The target is a universal stress protein of the UspA family from Burkholderiaceae. The site on it consisted of two helical stretches, the loop after the second, and the C-terminal tail, and the binder was a 113-residue nanobody. All structures and outcomes here were computed, and none was measured in an assay.

Target sequence: MTAIVLAMDGSTYSRHAATWLASTTCLAQPLIVHVVHVSPILGRTGFSAVDFETENREEARVVFESARGLLEGRVSELHEHWLRGNASEEILRFATENAVDLIIVGAKGIGALRSSIIGSVVSKIAAQSTVPALIVNPNDQEG

Starting nanobody: EVQLVESGGGVVQPGGSLRLSCVASRIDFSSNFMAWYRQTPGNQRDWLATITPNGSTSYADSVKGRFTVSRDNAKNTVYLQMNSLRPEDTALYYCRDLLYDYWGQGTLVTVSS

Predicted structure:
């Protein structure tokens, strides 16, 4: 059995990570997958709390719908978790609290610089995680 | 521009069959996860089936055993064979590239008694 956190943010990079997980044969079955999406805490850009939460909820819904299309019927259990806070901190806390075996992330997130090899959230996970982390790079750079 | 074009929809009696097609252009189809969805008015799109580049398939419980997804990479086409159709299968059917998040425009299936 392998318990997994798959961190997703709606980027092509996170969908690449999901496709790797959907196709892999190198993890011990059954696969228990926790899809984790982290939304920021209330911004300072003049949004009302209601508008901010509504937009974040819709973004989370879209992320989880994509994960379901990629993973439903290919893993033994698929769970969805919408968290709020700092992305790396919430992912790490969730992974520890749920005693998962592996964290899977895409190499970059939404808005990552094309010149960057690895995103800031992923860098913090790699530096701070006590749970093994797998970073999935795509075969090519999608524009 | 990448385009996904669904076809094969129509009106069919309960218990009947239809075969939907989704043709992709301007994209290398052979490496992509492709999926079928459907939508009824006032509802969100429901996932039905996914096929991987290597031909592995998965299905929602509501269609398992009745629907079959397949692909022909040489023709850049994904198919949905729908058997034992029921009135609740009436919907607008979409194909989707799951990696790059492209959608087709949909093809209508009506199952009426």
């Amino acid at each position: 059995m392998t318990a997994i956190v798959l961190a997703m943010d709606g980027s092509t990079y996170s969908r690449h990570a999901a496709t790797w997980l959907a196709s892999t044969t190198c993890l011990a079955q059954p696969l228990i997958v926790h899809v984790v999406h982290v939304s920021p805490i209330l911004g300072r850009t003049g949004f009302s709390a209601v508008d901010f939460e509504t937009e974040n909820r819709e973004e989370a819904r879209v992320v989880f719908e994509s994960a379901r299309g990629l993973l439903e019927g290919r893993v033994s259990e698929l769970h969805e978790h919408w968290l709020r806070g700092n992305a790396s901190e919430e992912i790490l806390r969730f992974a520890t609290e749920n005693a998962v075996d592996l964290i899977i992330v895409g190499a970059k997130g939404i808005g990552a610089l094309r010149s960057s090899i690895i995103g800031s959230v992923v860098s913090k996970i790699a530096a701070q995680s006590t749970v093994p982390a797998l970073i999935v790079n795509p075969n090519d750079q999608e524009g | 521009e990448v385009q996904l074009v669904e076809s094969g929809g129509g009106v069919v009696q309960p218990g009947g069959s239809l075969r939907l097609s989704c043709v992709a252009s301007r994209i290398d189809f052979s490496s992509n996860f492709m999926a079928w969805y459907r939508q009824t008015p006032g509802n969100q799109r429901d996932w039905l089936a996914t096929i991987t580049p290597n031909g592995s398939t998965s299905y929602a419980d509501s269609v398992k055993g009745r629907f079959t997804v397949s692909r022909d990479n040489a023709k850049n086409t994904v198919y949905l064979q729908m058997n034992s159709l029921r009135p609740e299968d009436t919907a607008l059917y979409y194909c989707r590239d799951l990696l790059y998040d492209y959608w087709g425009q949909g093809t209508l299936v009506t199952v009426s008694s």

Numbering is sequential along each chain, with no antibody scheme. At the start, binder Phe33 and Leu98 met the target's helices around Leu70, while binder Leu99 and Tyr100 lay toward target His16 and the tail. The CDR2 serines 56 and 58 hydrogen-bonded to target Arg74, and binder Arg96 paired with target Glu65.

## Mutant 1: N32R/L99V

Under N32R/L99V, the interface was predicted to become stronger. In CDR1, Asn32 had made no lasting contact, whereas the longer, positive Arg32 formed a salt bridge with target Glu142. In CDR3, Val99 kept leucine's backbone hydrogen bond to target Arg15 and its packing against His16, but no longer packed against Arg15. Binder Tyr100 also gained a hydrogen bond to target His16.

The charge pair with the acidic tail is an appealing explanation, though neither edit was tried alone. Both were carried forward.

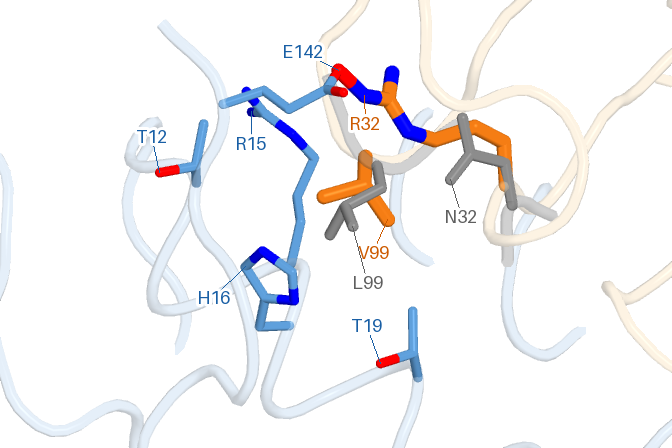
N32R and L99V beside target Arg15, His16 and Glu142, with old side chains in gray, new ones in orange and target residues in blue. Here and below, any dashes link polar atoms that lie close in one sampled model; a bond that most other predictions lack is treated as absent in the text.

## Mutant 2: S56Y/Y100F

Compared with the best design so far, the binder carrying S56Y/Y100F showed a large loss of predicted affinity. Binder Ser56 had held target Arg74 through both backbone and side chain, and binder Tyr100 had hydrogen-bonded to target His16 while resting against Glu142.

The mutant could not be placed reliably, so its contacts were unknown. Tyrosine may be too bulky beside Arg74, and phenylalanine lacks the hydroxyl for a side-chain hydrogen bond. Neither edit was kept.

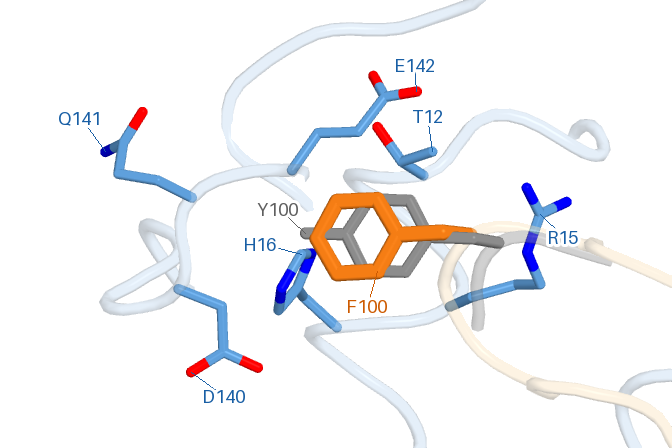
Y100F with target His16, Asp140 and Glu142.

## Mutant 3: S58N/V99L

The S58N/V99L mutant was expected to bind far less avidly than the best design so far, and was dropped. Binder Ser58 had fitted against target Gly73 and Arg74, hydrogen-bonding to the latter, and no trustworthy complex emerged after the edits.

V99L only restored the starting leucine, which had once sat against target Arg15 and His16. I would therefore suspect the larger asparagine at 58, although leucine had not been tried separately alongside binder Arg32.

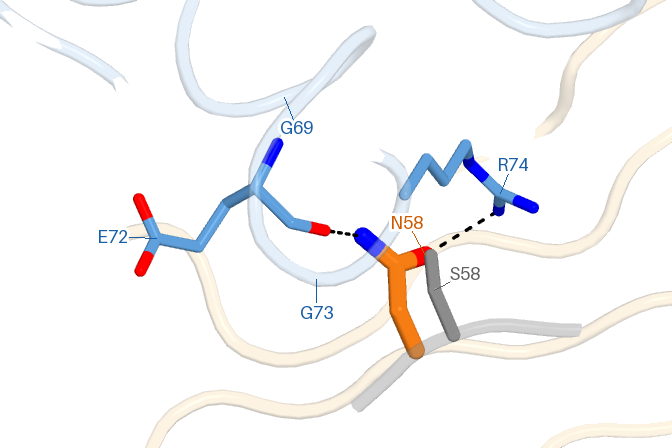
S58N with target Glu72, Gly73 and Arg74.

## Mutant 4: S56G/R96Y

With S56G/R96Y, the modelled binder appeared to bind much less tightly, and its position on the target became uncertain. Glycine removed the hydroxyl that binder Ser56 had offered target Arg74. In CDR3, Arg96 had hydrogen-bonded to target Ser66, next to the acidic Glu65, and tyrosine put a neutral ring in place of that flexible cation. Either loss could have mattered, and both edits were discarded.

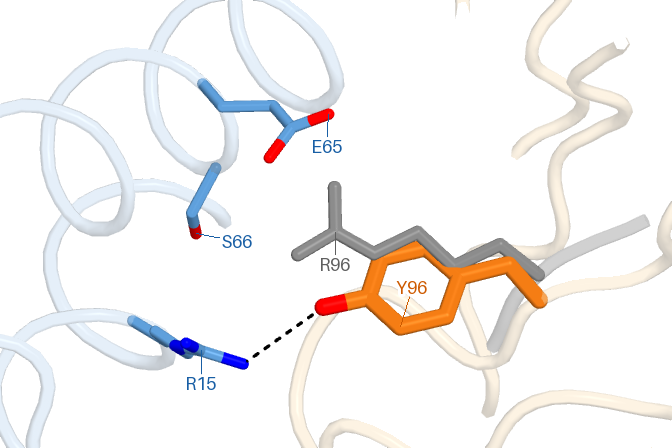
R96Y with target Arg15, Glu65 and Ser66.

## Mutant 5: F33L/T57R

Under F33L/T57R, the computed interface became far weaker, with no dependable binding geometry. Phe33 of CDR1 had covered target Thr19, Ala22 and Leu70, bridging the two helices, while Thr57 of CDR2 had only grazed target Arg74.

Leucine is hydrophobic too, but may not fill the space of a broad ring. Arginine at 57 could also have been repelled by Arg74. The best design so far stayed unchanged.

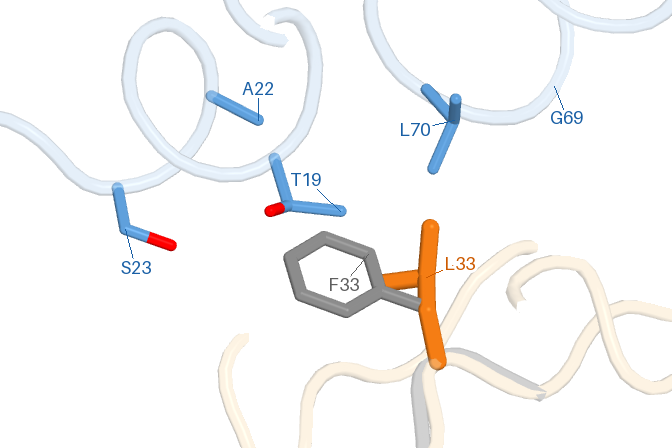
F33L laid onto the earlier design's pose, with target Thr19, Ala22 and Leu70.

## Mutant 6: F33L/R96K

Relative to the best design so far, F33L/R96K brought a steep fall in predicted affinity and was set aside. Both edits preserved the broad class of side chain, yet the binder had no reliable placement.

Leucine again may have left the patch around target Leu70 underfilled. Lysine kept the charge at 96, but is shorter than arginine and offers fewer hydrogen-bonding options toward target Glu65 and Ser66. The repeat made F33L suspect without isolating it.

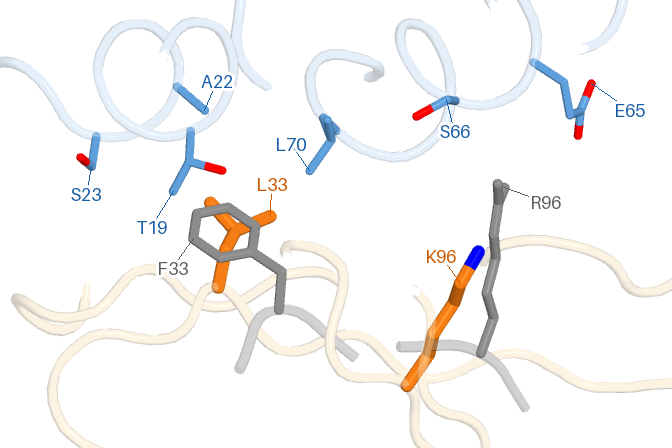
F33L and R96K with target Thr19, Ala22, Glu65, Ser66 and Leu70.

## Mutant 7: F33H/Y100F

The F33H/Y100F mutant was predicted to bind much less avidly than the best design so far. Binder His33 still packed against target Thr19 and Leu70 but lost Ala22. Binder Phe100 gave up the hydrogen bond to target His16 and the packing against Glu142, and merely brushed Arg15, His16 and Gln141.

Elsewhere, binder Arg32 lost its salt bridge to target Glu142, and binder Ser58 its contact with target Gly73. One reading is that the tyrosine hydroxyl helped organize the region by the tail, though a smaller, more polar ring at 33 could also have shifted the fit. Neither edit was retained.

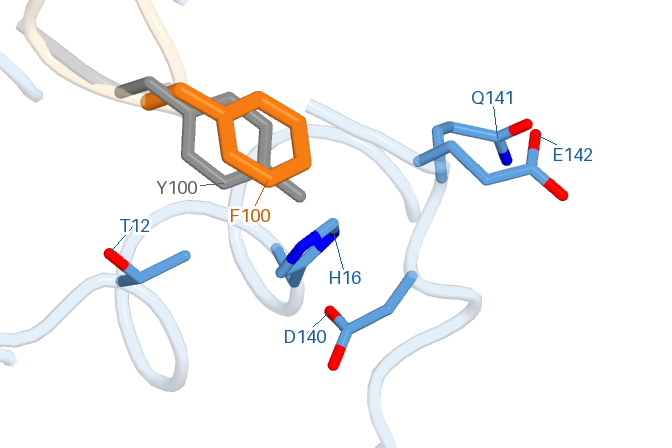
Y100F with target His16, Gln141 and Glu142.

## Mutant 8: F33R/V99Q

With F33R/V99Q, the binder appeared in the prediction to hold the target far less tightly, and the pair was rejected. There was no credible complex to inspect. Arginine would have brought a charge onto the largely nonpolar patch under binder Phe33. Glutamine could in principle keep binder Val99's backbone bond to target Arg15, but might pack less neatly against His16.

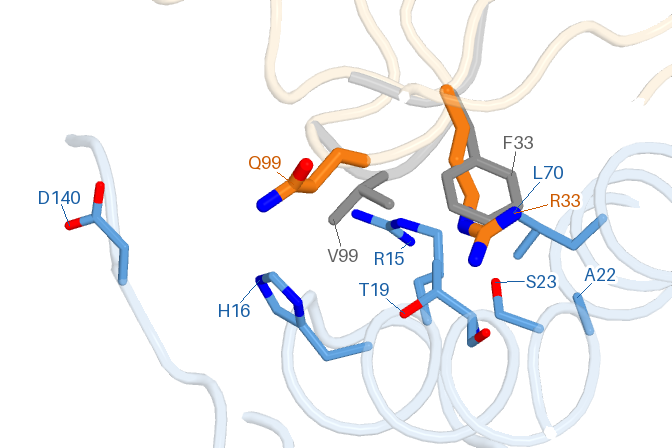
F33R and V99Q laid onto the earlier design's pose, with target Arg15, His16, Thr19, Ala22 and Leu70.

## Mutant 9: L98H/Y100V

Under L98H/Y100V, the interface was predicted to weaken sharply, and the docking was left unresolved. Leu98 in CDR3 had lain against target Gly69 and Leu70, a surface that probably suits a nonpolar side chain better than histidine. Valine at 100 had neither tyrosine's reach toward target Glu142 nor its hydroxyl for His16. These edits went no further.

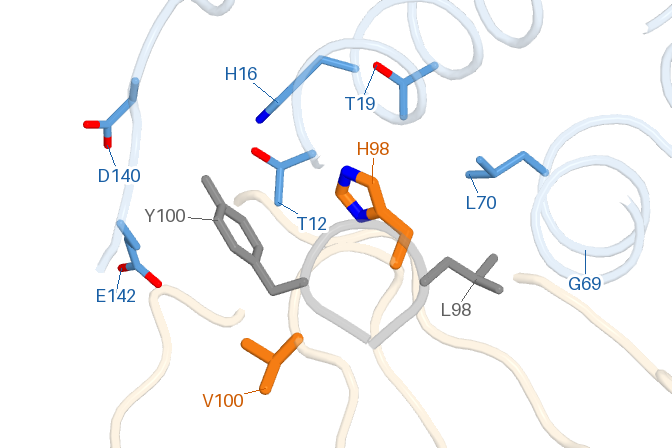
L98H and Y100V laid onto the earlier design's pose, with target His16, Gly69, Leu70 and Glu142.

## Mutant 10: S58H/L98Q

Against the best design so far, the binder carrying S58H/L98Q showed a large drop in computed affinity and was not kept. With no convincing pose, the reasons can only be inferred. Histidine may have crowded target Gly73 and Arg74 where serine had fitted, and glutamine would have put a polar amide against target Leu70. Both ideas agree with the earlier edits at these positions.

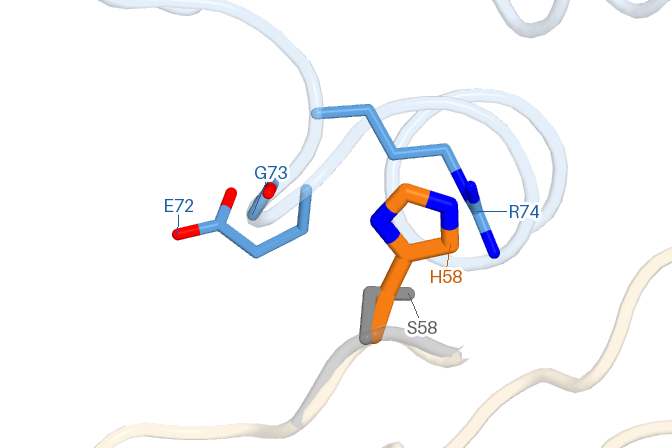
S58H laid onto the earlier design's pose, with target Glu72, Gly73 and Arg74.

## Mutant 11: S31T/N54E

The S31T/N54E mutant was expected to bind more avidly than the best design so far. Neither position 31 in CDR1 nor 54 in CDR2 had a persistent target contact before or after, so the contacts did not explain the gain. The added methyl group and negative charge might have acted indirectly, perhaps on loop shape. Both edits were carried forward.

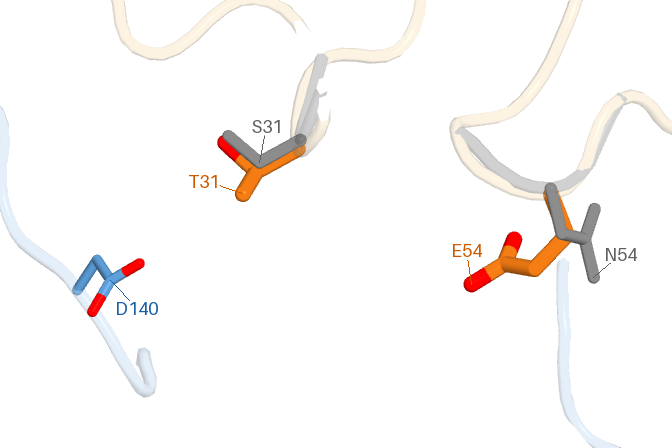
S31T and N54E with target Asp140.

## Mutant 12: R26N/T57P

With R26N/T57P, the modelled binder appeared to bind more tightly, and it became the best design so far. In CDR1, Arg26 had lacked any stable contact, and Asn26 only skimmed target Gly143. Binder Pro57, like threonine before it, hardly touched target Arg74.

The new bonds arose elsewhere. Binder Thr31 hydrogen-bonded to target Asp140, and binder Arg32 now formed a salt bridge with Asp140 and a hydrogen bond to the backbone of target Gln141. Asn26 may have let CDR1 and the tail settle together, or proline may have stiffened CDR2, but their effects could not be separated.

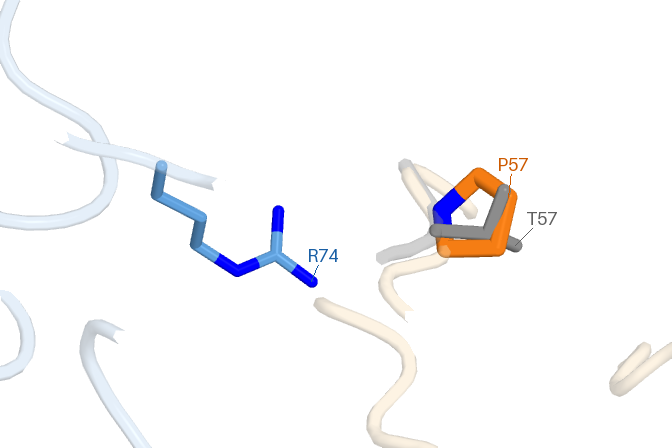
T57P with target Arg74.

## Mutant 13: T31R/R32L

Under T31R/R32L, the predicted interface became weaker. Binder Arg31 lost threonine's hydrogen bond and packing with target Asp140 and only grazed Asn139. Binder Leu32 replaced none of arginine's bonds to the tail, and binder Tyr100 lost its hydrogen bonds to target His16 and Asp140, along with its packing on Asp140.

Moving the positive charge one residue along apparently could not substitute for its original placement. The edits were dropped.

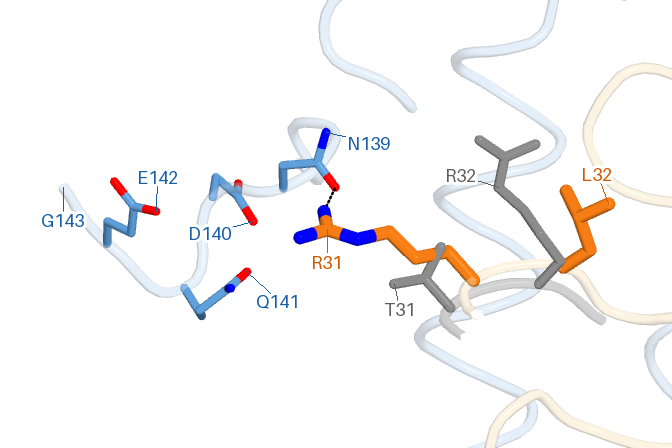
T31R and R32L with target Asn139, Asp140 and Gln141.

## Mutant 14: T31Y/R32K

Compared with the best design so far, the binder carrying T31Y/R32K showed a severe loss of predicted affinity. Neither new residue held a steady contact, so the CDR1 bonds to target Asp140 and Gln141 disappeared. Binder Tyr100 also let go of Asp140.

Lysine preserved the charge, which suggests that arginine's forked, hydrogen-bonding end mattered, although the bulky tyrosine could have displaced the tail by itself. Neither edit was adopted.

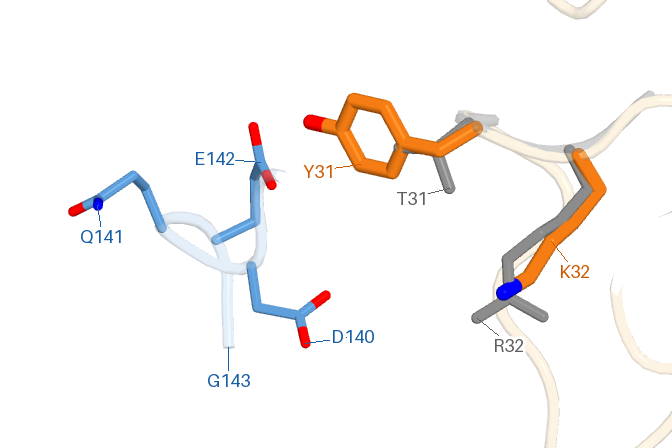
T31Y and R32K with target Asp140, Gln141 and Glu142.

## Mutant 15: F33Y/R96K

The F33Y/R96K mutant was expected to bind far less avidly than the best design so far, and could not be positioned with confidence. Tyrosine added a hydroxyl where binder Phe33 had met target Thr19, Ala22 and Leu70, possibly without room or a partner for it. Lysine may have failed to span target Glu65 and Ser66 as binder Arg96 had. Since R96K only ever accompanied an edit at 33, its share remained unknown. The pair was discarded.

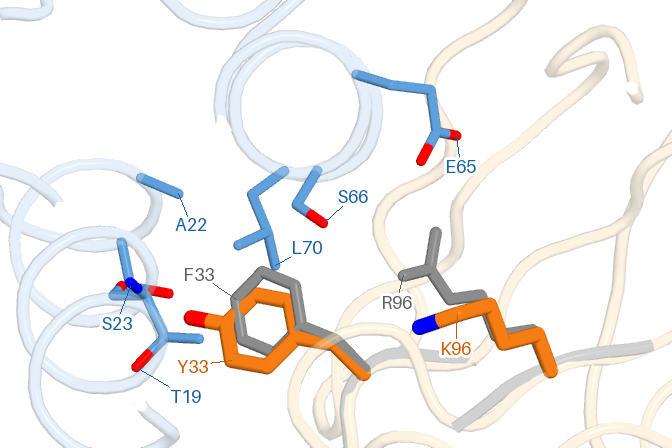
F33Y and R96K laid onto the earlier design's pose, with target Thr19, Ala22, Glu65, Ser66 and Leu70.

## The final design and the target's preferences

The best design overall was mutant 12, which carried R26N/S31T/N32R/N54E/T57P/L99V. It was predicted to bind far better than the start, with a confidently modelled interface.

Final sequence: EVQLVESGGGVVQPGGSLRLSCVASNIDFSTRFMAWYRQTPGNQRDWLATITPEGSPSYADSVKGRFTVSRDNAKNTVYLQMNSLRPEDTALYYCRDLVYDYWGQGTLVTVSS

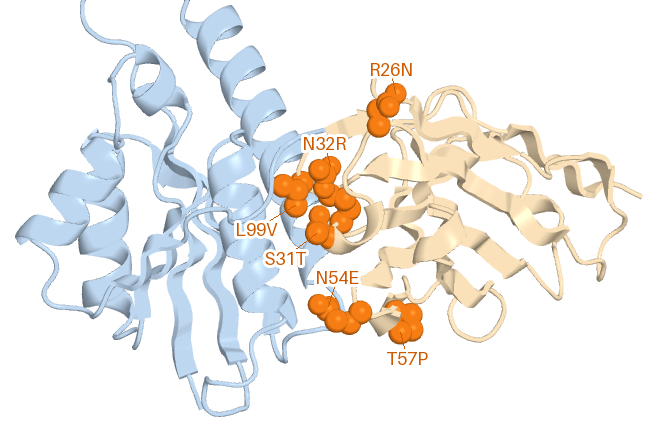
The whole final complex, with the target in pale blue, the binder in pale orange and side chains that differ from the start as orange spheres.

The predictions favored a nonpolar center, with binder Phe33 and Leu98 over the helical surface around target Leu70. Around it they favored binder Arg96 facing target Glu65 and Ser66, and small serines at binder 56 and 58 beside target Arg74. Binder Tyr37, Gln44, Trp47, Thr50 and Tyr102 also made contacts but were never varied.

At the target's acidic tail, the favored binder residues were Thr31, Arg32 and Tyr100, all bonding to Asp140, with a compact Val99 against target Arg15 and His16. Binder Asn26, Glu54 and Pro57 accompanied gains despite little or no direct contact.

Because every edit came in a pair, the warnings are inferences. The predictions argued against replacing binder Phe33 or Arg96 even conservatively, putting polar groups at 98, adding much bulk at 31, 56 or 58, and giving up the arginine at 32 or the hydroxyls at 56 and 100. They favored preserving the center and adding polar contacts at the rim.